# A nanobody against archaeal Rpo5

The surface that this nanobody covered on Rpo5, a subunit of the archaeal DNA-directed RNA polymerase, ran from a helix and its adjoining loop across a stretch of β-sheet. It mixed aromatic and aliphatic side chains with several arginines. All structures and outcomes here were computed by structure prediction, and none was measured at the bench.

Target sequence: MTDQKPKIQIKPSEHVLVPKHEIVGEEERRTILERYGIRPDQLPYILSSDPAAKEIGAQPGDIVKVTRRSQTAGVSIYYRYVVEG

Starting nanobody (VHH, 125 residues): QVQLVESGGGLVQAGGSLRLACIASGRISSTYDMAWFRQAPGKEREFVAAIKLRDGSSYYGESVKGRFTISRDNAKNTVYLQMNRLKPEDTAVYFCAAVDFKGDFALGPIMYEFWGQGTQVTVSS

Residues are numbered sequentially along each chain, not by an antibody scheme. At the start, most contacts came from the binder's CDR3. Its Phe101, Pro109, Ile110 and Met111 covered a nonpolar patch formed by target Tyr36, Ile38, Leu43, Pro44 and Tyr79, while its Glu113 and Phe114 lay beside target Arg68. In the framework, binder Glu44 formed a salt bridge with target Arg35, and binder Gln117 rested against target Thr72.

A script chose the edits, all of them in the binder. Each mutant was built from, and compared with, the working design, meaning the best design up to that point.

## The arginines on the sheet, and CDR2

Introduced into the binder, E113D gave a predicted affinity that was compromised. Glu113 had formed salt bridges with target Arg68 and Arg80, and had both leaned on and hydrogen-bonded to target Tyr78. The mutant could not be placed reliably on the target, so its contacts were unknown. Aspartate keeps the charge but is one methylene shorter, which may have left the carboxylate short of these partners.

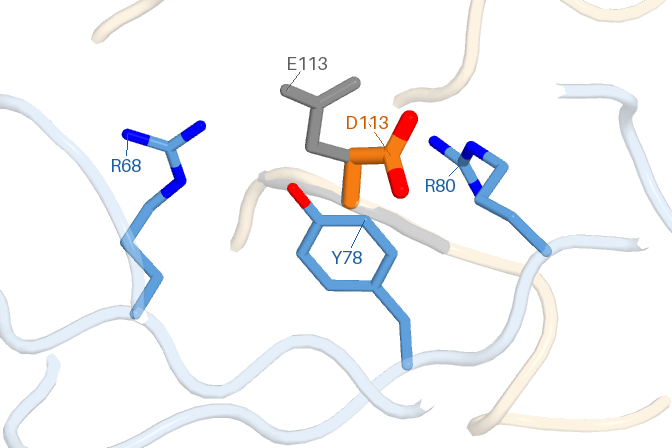
E113D laid onto the earlier design's pose, with the old side chain in gray, the new one in orange, and target Arg68, Tyr78 and Arg80 in blue. The close-ups each come from a single predicted structure, whose polar contacts are dashed; the text follows the consensus of the predictions, so the two can differ.

S58T was predicted to be neutral for binding. Position 58 lies in CDR2, and neither serine nor threonine made a lasting contact with the target there. The added methyl group apparently had nothing to gain or disturb, and Ser58 was kept.

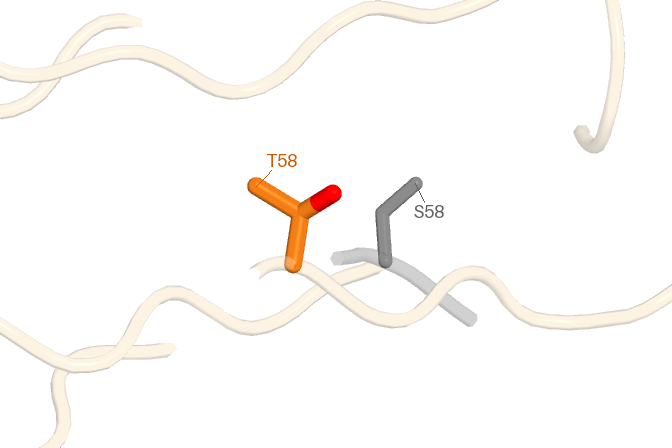
S58T, with no target residue near enough to be drawn.

With F114Y in place, predicted binding stayed about level. Phe114 in CDR3 had lain against target Arg68, and tyrosine retains the ring for such a contact. However, the mutant's pose was uncertain, which made this weak evidence that the hydroxyl was tolerated. The edit was not carried forward.

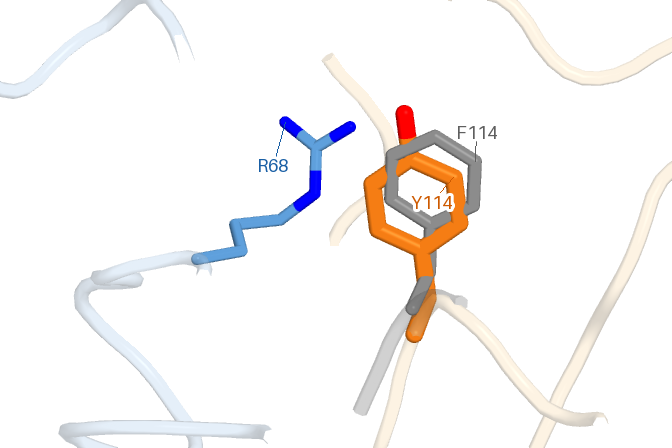
F114Y beside target Arg68.

Once it carried E113I, the binder was predicted to hold the target more loosely. Isoleucine can form neither the glutamate's salt bridges to target Arg68 and Arg80 nor its hydrogen bond to Tyr78, and no dependable pose emerged. Taken with E113D, this suggested that the site needed both charge and reach. The starting design remained the working design.

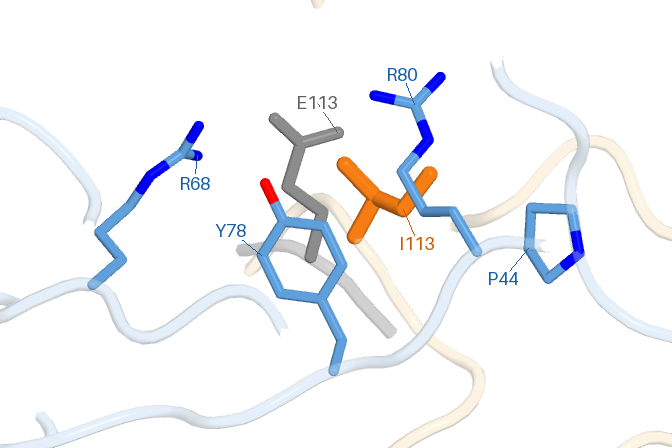
E113I with target Pro44, Arg68, Tyr78 and Arg80.

## The nonpolar patch around target Pro44 and Tyr36

The next mutant carried F101Y, and its predicted affinity was raised relative to the working design. Phe101 in CDR3 had rested on target Pro44. Tyrosine kept that contact and added a hydrogen bond to the backbone of target Gln42. Aromatic rings sit well against proline, and the hydroxyl appeared to make use of a polar group at the rim of the patch. This mutant became the working design.

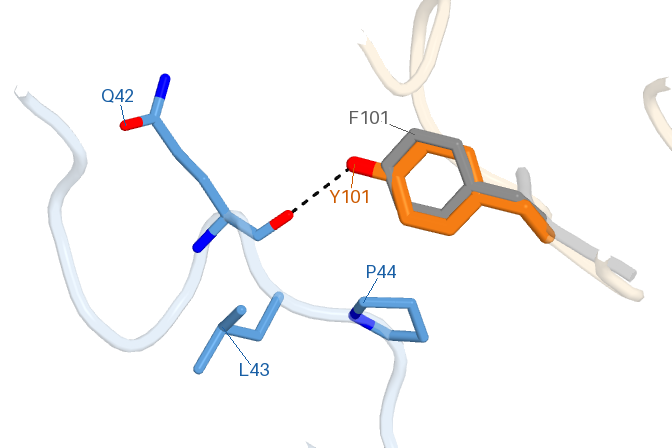
F101Y with target Gln42, Leu43 and Pro44.

With G108P installed, the nanobody was modelled as a far superior binder. Gly108 in CDR3 had only grazed target Tyr36, whereas the proline ring settled against it. Proline also restricts the backbone, so it may have helped hold the loop in its bound shape as well as adding nonpolar contact. G108P joined F101Y in the working design.

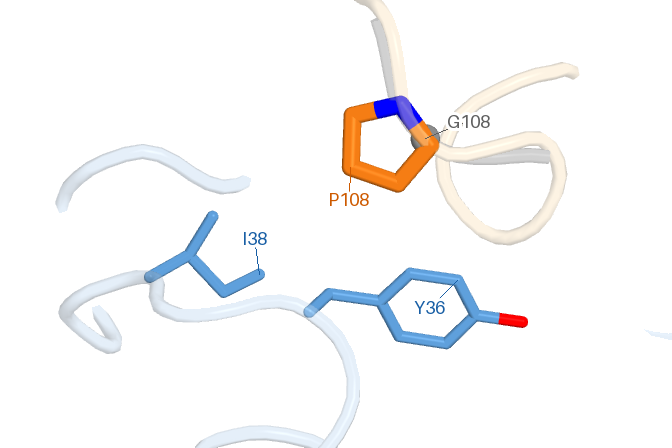
G108P with target Tyr36 and Ile38.

## CDR3 beside target Tyr78 and Arg80

Introducing Y112K gave a predicted affinity that was severely compromised. Tyr112 in CDR3 had made only glancing contact with target Tyr78, and the lysine mutant had no trustworthy pose. So slight a contact did not explain so large a loss. The ring may have supported the loop's conformation, or a positive charge may have been unwelcome near target Arg68. Tyr112 stayed.

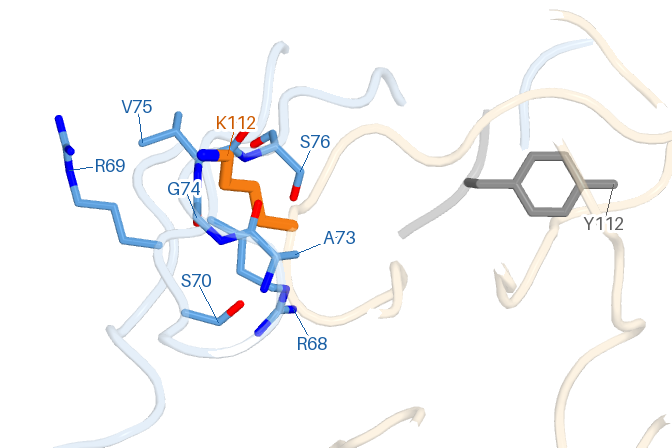
Y112K laid onto the earlier design's pose, with target Arg68, Arg69, Ser70 and Ala73 to Ser76.

V99D was strongly unfavorable for predicted binding. In the working design, Val99 of CDR3 lay against target Pro44. Aspartate gave up that contact and formed a salt bridge with target Arg80 instead. The ion pair presumably did not repay the cost of stripping water from a carboxylate in nonpolar surroundings, and it may have competed with binder Glu113 for the same arginine. Val99 was retained.

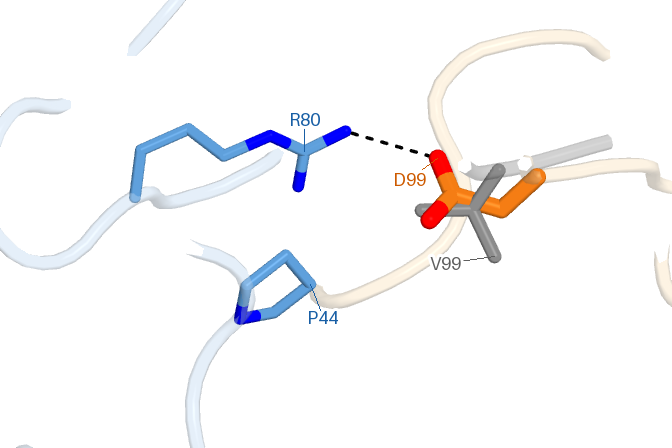
V99D with target Pro44 and Arg80.

With E113D in place, this time alongside Tyr101 and Pro108, predicted binding fell steeply. Glu113 had been lying against target Arg68 and Tyr78, with its salt bridges to Arg68 and Arg80 and its hydrogen bond to Tyr78 intact. The shorter acid again left the pose unresolved. The gains elsewhere in CDR3 did not appear to relax the need for glutamate, which was kept.

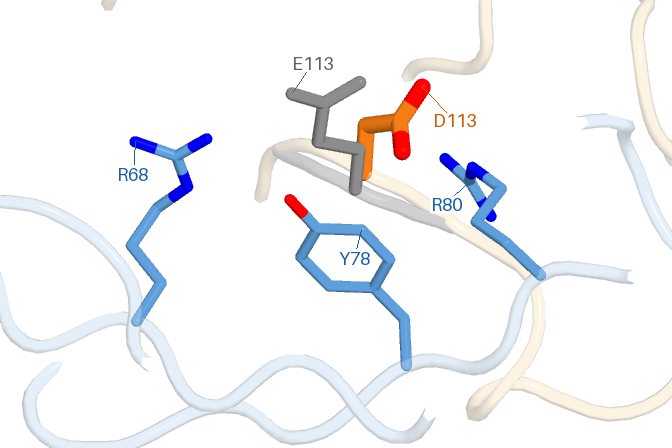
E113D laid onto the pose of the design carrying Tyr101 and Pro108, with target Arg68, Tyr78 and Arg80.

## The CDR3 contacts from target Gln42 to Tyr79

After the reversion Y101F, the binder was expected to bind the target much as before. Phenylalanine still covered target Pro44, but the hydrogen bond to the Gln42 backbone disappeared, as did the contact between binder Val99 and Pro44. The hydroxyl had seemed to help earlier, so its value may have been smaller once Pro108 was present. The working design kept Tyr101.

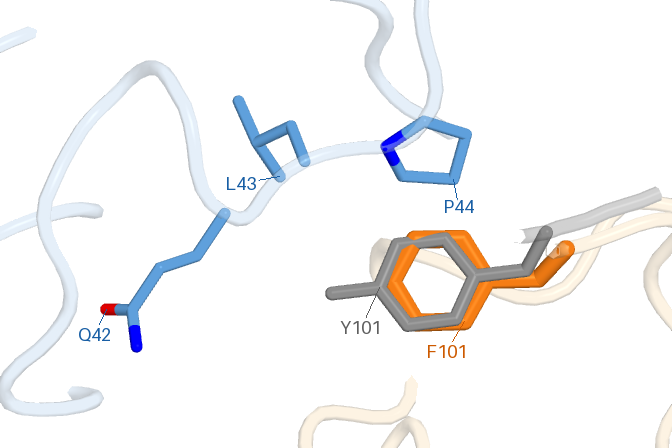
Y101F with target Gln42, Leu43 and Pro44.

Another mutant combined P109A and I110V, and its predicted affinity was greatly lowered. Pro109 had sat against target Tyr36, and alanine made no persistent contact. Val110 kept the isoleucine's contacts with target Tyr36 and Tyr79, including the hydrogen bond between its own backbone and that of Tyr79. The visible loss was at position 109, but a smaller side chain at 110 could also have loosened the fit. The effects could not be separated, and neither edit was kept.

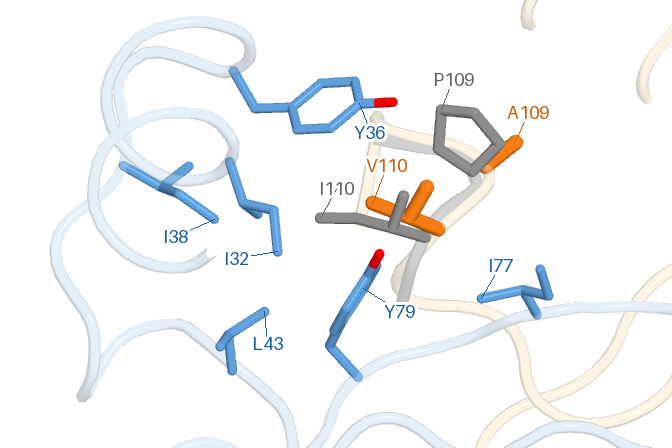
P109A and I110V with target Ile32, Tyr36, Ile38, Leu43, Ile77 and Tyr79.

With Y112R and E113A installed together, the nanobody was predicted to be a far inferior binder. Tyr112 had just brushed target Tyr78, while Glu113 had engaged Arg68, Tyr78 and Arg80. No convincing pose was found for the mutant. Removing an acid and adding a base beside target arginines probably made a poor electrostatic match. Other substitutions at each position had already fared badly alone, so either edit could have contributed, and both were dropped.

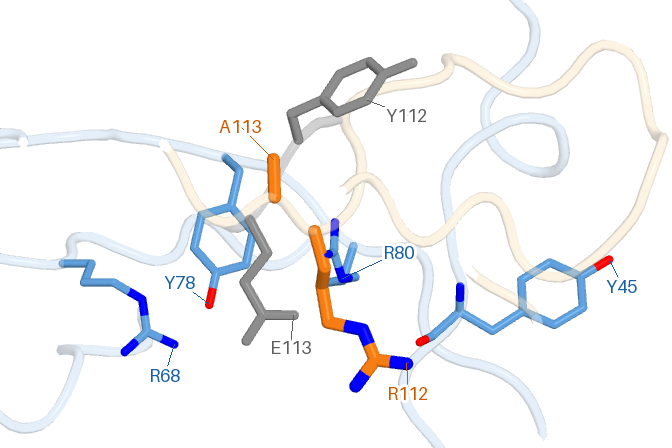
Y112R and E113A laid onto the earlier design's pose, with target Tyr45, Arg68, Tyr78 and Arg80.

## CDR1 and the first half of CDR3

Introduced together, T31S and D104G gave a predicted affinity that was improved. Neither position 31 in CDR1 nor position 104 in CDR3 held a stable contact with the target, before or after. Elsewhere, binder Gln3 came to rest on target Thr72, and binder Glu113 lost its hydrogen bond to target Tyr78. These shifts did not clearly explain the gain, which may have come indirectly through loop shape. Neither edit could be credited alone, and both entered the working design.

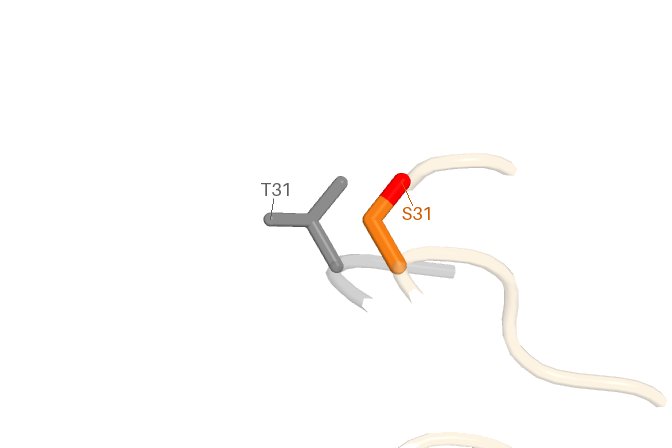
T31S, with no target residue within drawing distance.

The pair D100F and Y101R was highly unfavorable for predicted binding. Asp100 had been at the very edge of contact with target Pro44, and Tyr101 had covered Pro44 while hydrogen-bonding to the Gln42 backbone. The mutant's position on the target could not be established. Replacing the ring with a flexible cation could have been costly, as could adding bulk at position 100. The working design was unchanged.

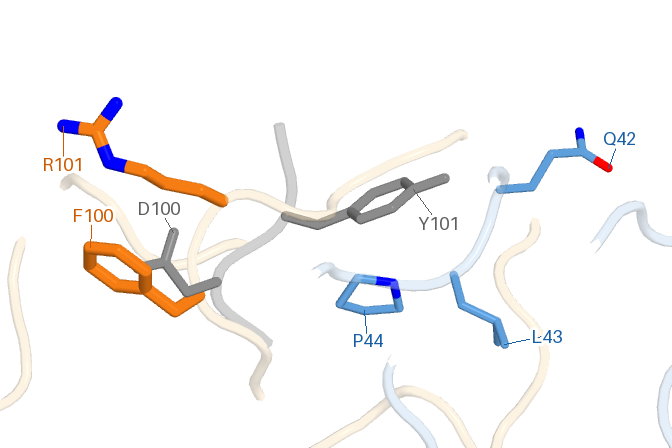
D100F and Y101R laid onto the earlier design's pose, with target Gln42, Leu43 and Pro44.

With Y101Q alone in place, predicted binding fell sharply. Glutamine hardly reached target Pro44 and did not reproduce the hydrogen bond to Gln42. Binder Ile110 also lost a contact that it had been making with target Ile32. Since phenylalanine had been tolerated here, the aromatic ring seemed to matter more than the ability to hydrogen-bond. Tyr101 was retained.

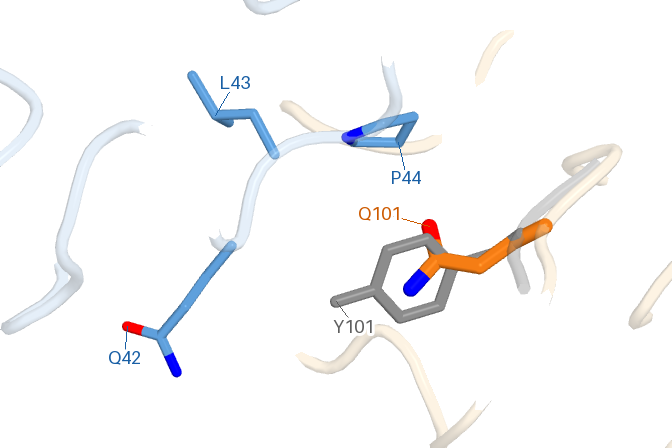
Y101Q with target Gln42, Leu43 and Pro44.

## The CDR3 contacts at target Arg68 and Ile32

Once it carried F114L, the binder was predicted to hold the target about as tightly as before. Leucine lay against target Arg68 as phenylalanine had, suggesting that nonpolar bulk was sufficient without a ring. Binder Gln1 gained a contact with target Leu17 and a hydrogen bond to Arg68, while binder Ile110 lost touch with target Ile32. These changes may have offset one another, and Phe114 was kept.

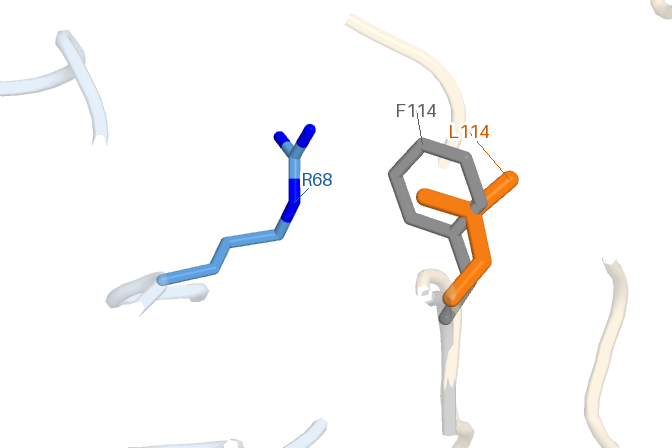
F114L beside target Arg68.

A further mutant paired I110A with F114Y, and its predicted affinity was far below that of the working design. Ala110 retained contact with target Tyr36 and Tyr79, as well as the backbone hydrogen bond to Tyr79, but no longer reached Ile32. Tyr114 still rested against target Arg68. F114Y alone had looked neutral, though in an earlier design and with an uncertain pose, so the smaller side chain at 110 was the likelier cause. Contact with Ile32 had also vanished harmlessly in the F114L mutant, which pointed to a broader loss of snug packing here. Neither edit was adopted.

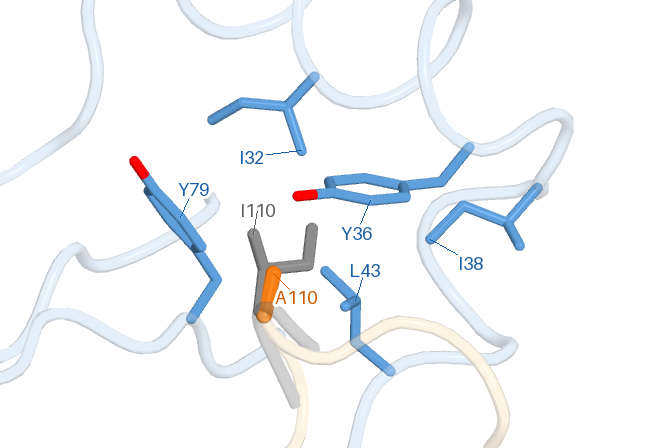
I110A with target Ile32, Tyr36, Ile38, Leu43 and Tyr79.

## The interface as a whole

The best design overall carried T31S, F101Y, D104G and G108P. It was predicted to bind far better than the starting nanobody, and its interface was modelled with confidence.

Final sequence: QVQLVESGGGLVQAGGSLRLACIASGRISSSYDMAWFRQAPGKEREFVAAIKLRDGSSYYGESVKGRFTISRDNAKNTVYLQMNRLKPEDTAVYFCAAVDYKGGFALPPIMYEFWGQGTQVTVSS

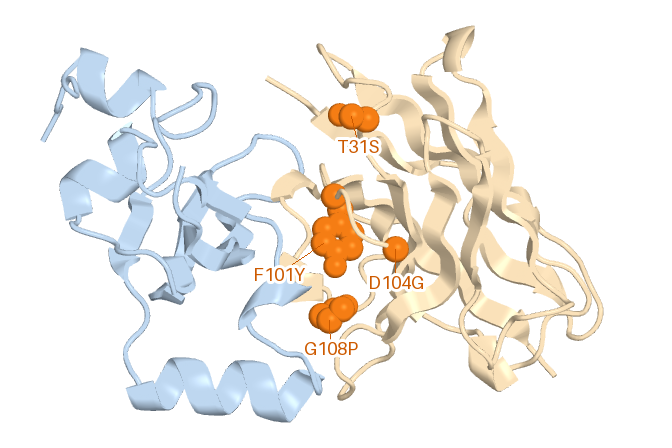
The whole final complex, with the target in pale blue, the binder in pale orange, and the side chains that differ from the start as orange spheres.

The predictions favored a CDR3 that covered the target's nonpolar patch closely. That meant prolines at binder positions 108 and 109 against target Tyr36, and a full-sized isoleucine at 110 against Ile32, Tyr36 and Tyr79, with its backbone paired to Tyr79. The evidence for Pro109 and Ile110 came only from paired edits. Position 101 needed an aromatic ring over target Pro44, with tyrosine also able to bond to the Gln42 backbone.

On the sheet, the predictions favored glutamate at binder position 113, long enough to bridge target Arg68 and Arg80, with tyrosine retained at 112. Position 114 accepted either phenylalanine or leucine against Arg68. Other binder contacts went untested: Met111 lay on target Ile38, Leu43 and Pro44, Glu44 paired with Arg35, and Gln3, Trp115 and Gln117 met the loop at Gln71 and Thr72.

The changes to avoid, as far as the models showed, were shortening or removing the acid at 113, placing a positive charge at 112 or an acid at 99, losing the ring at 101, and trimming the side chains that covered target Tyr36.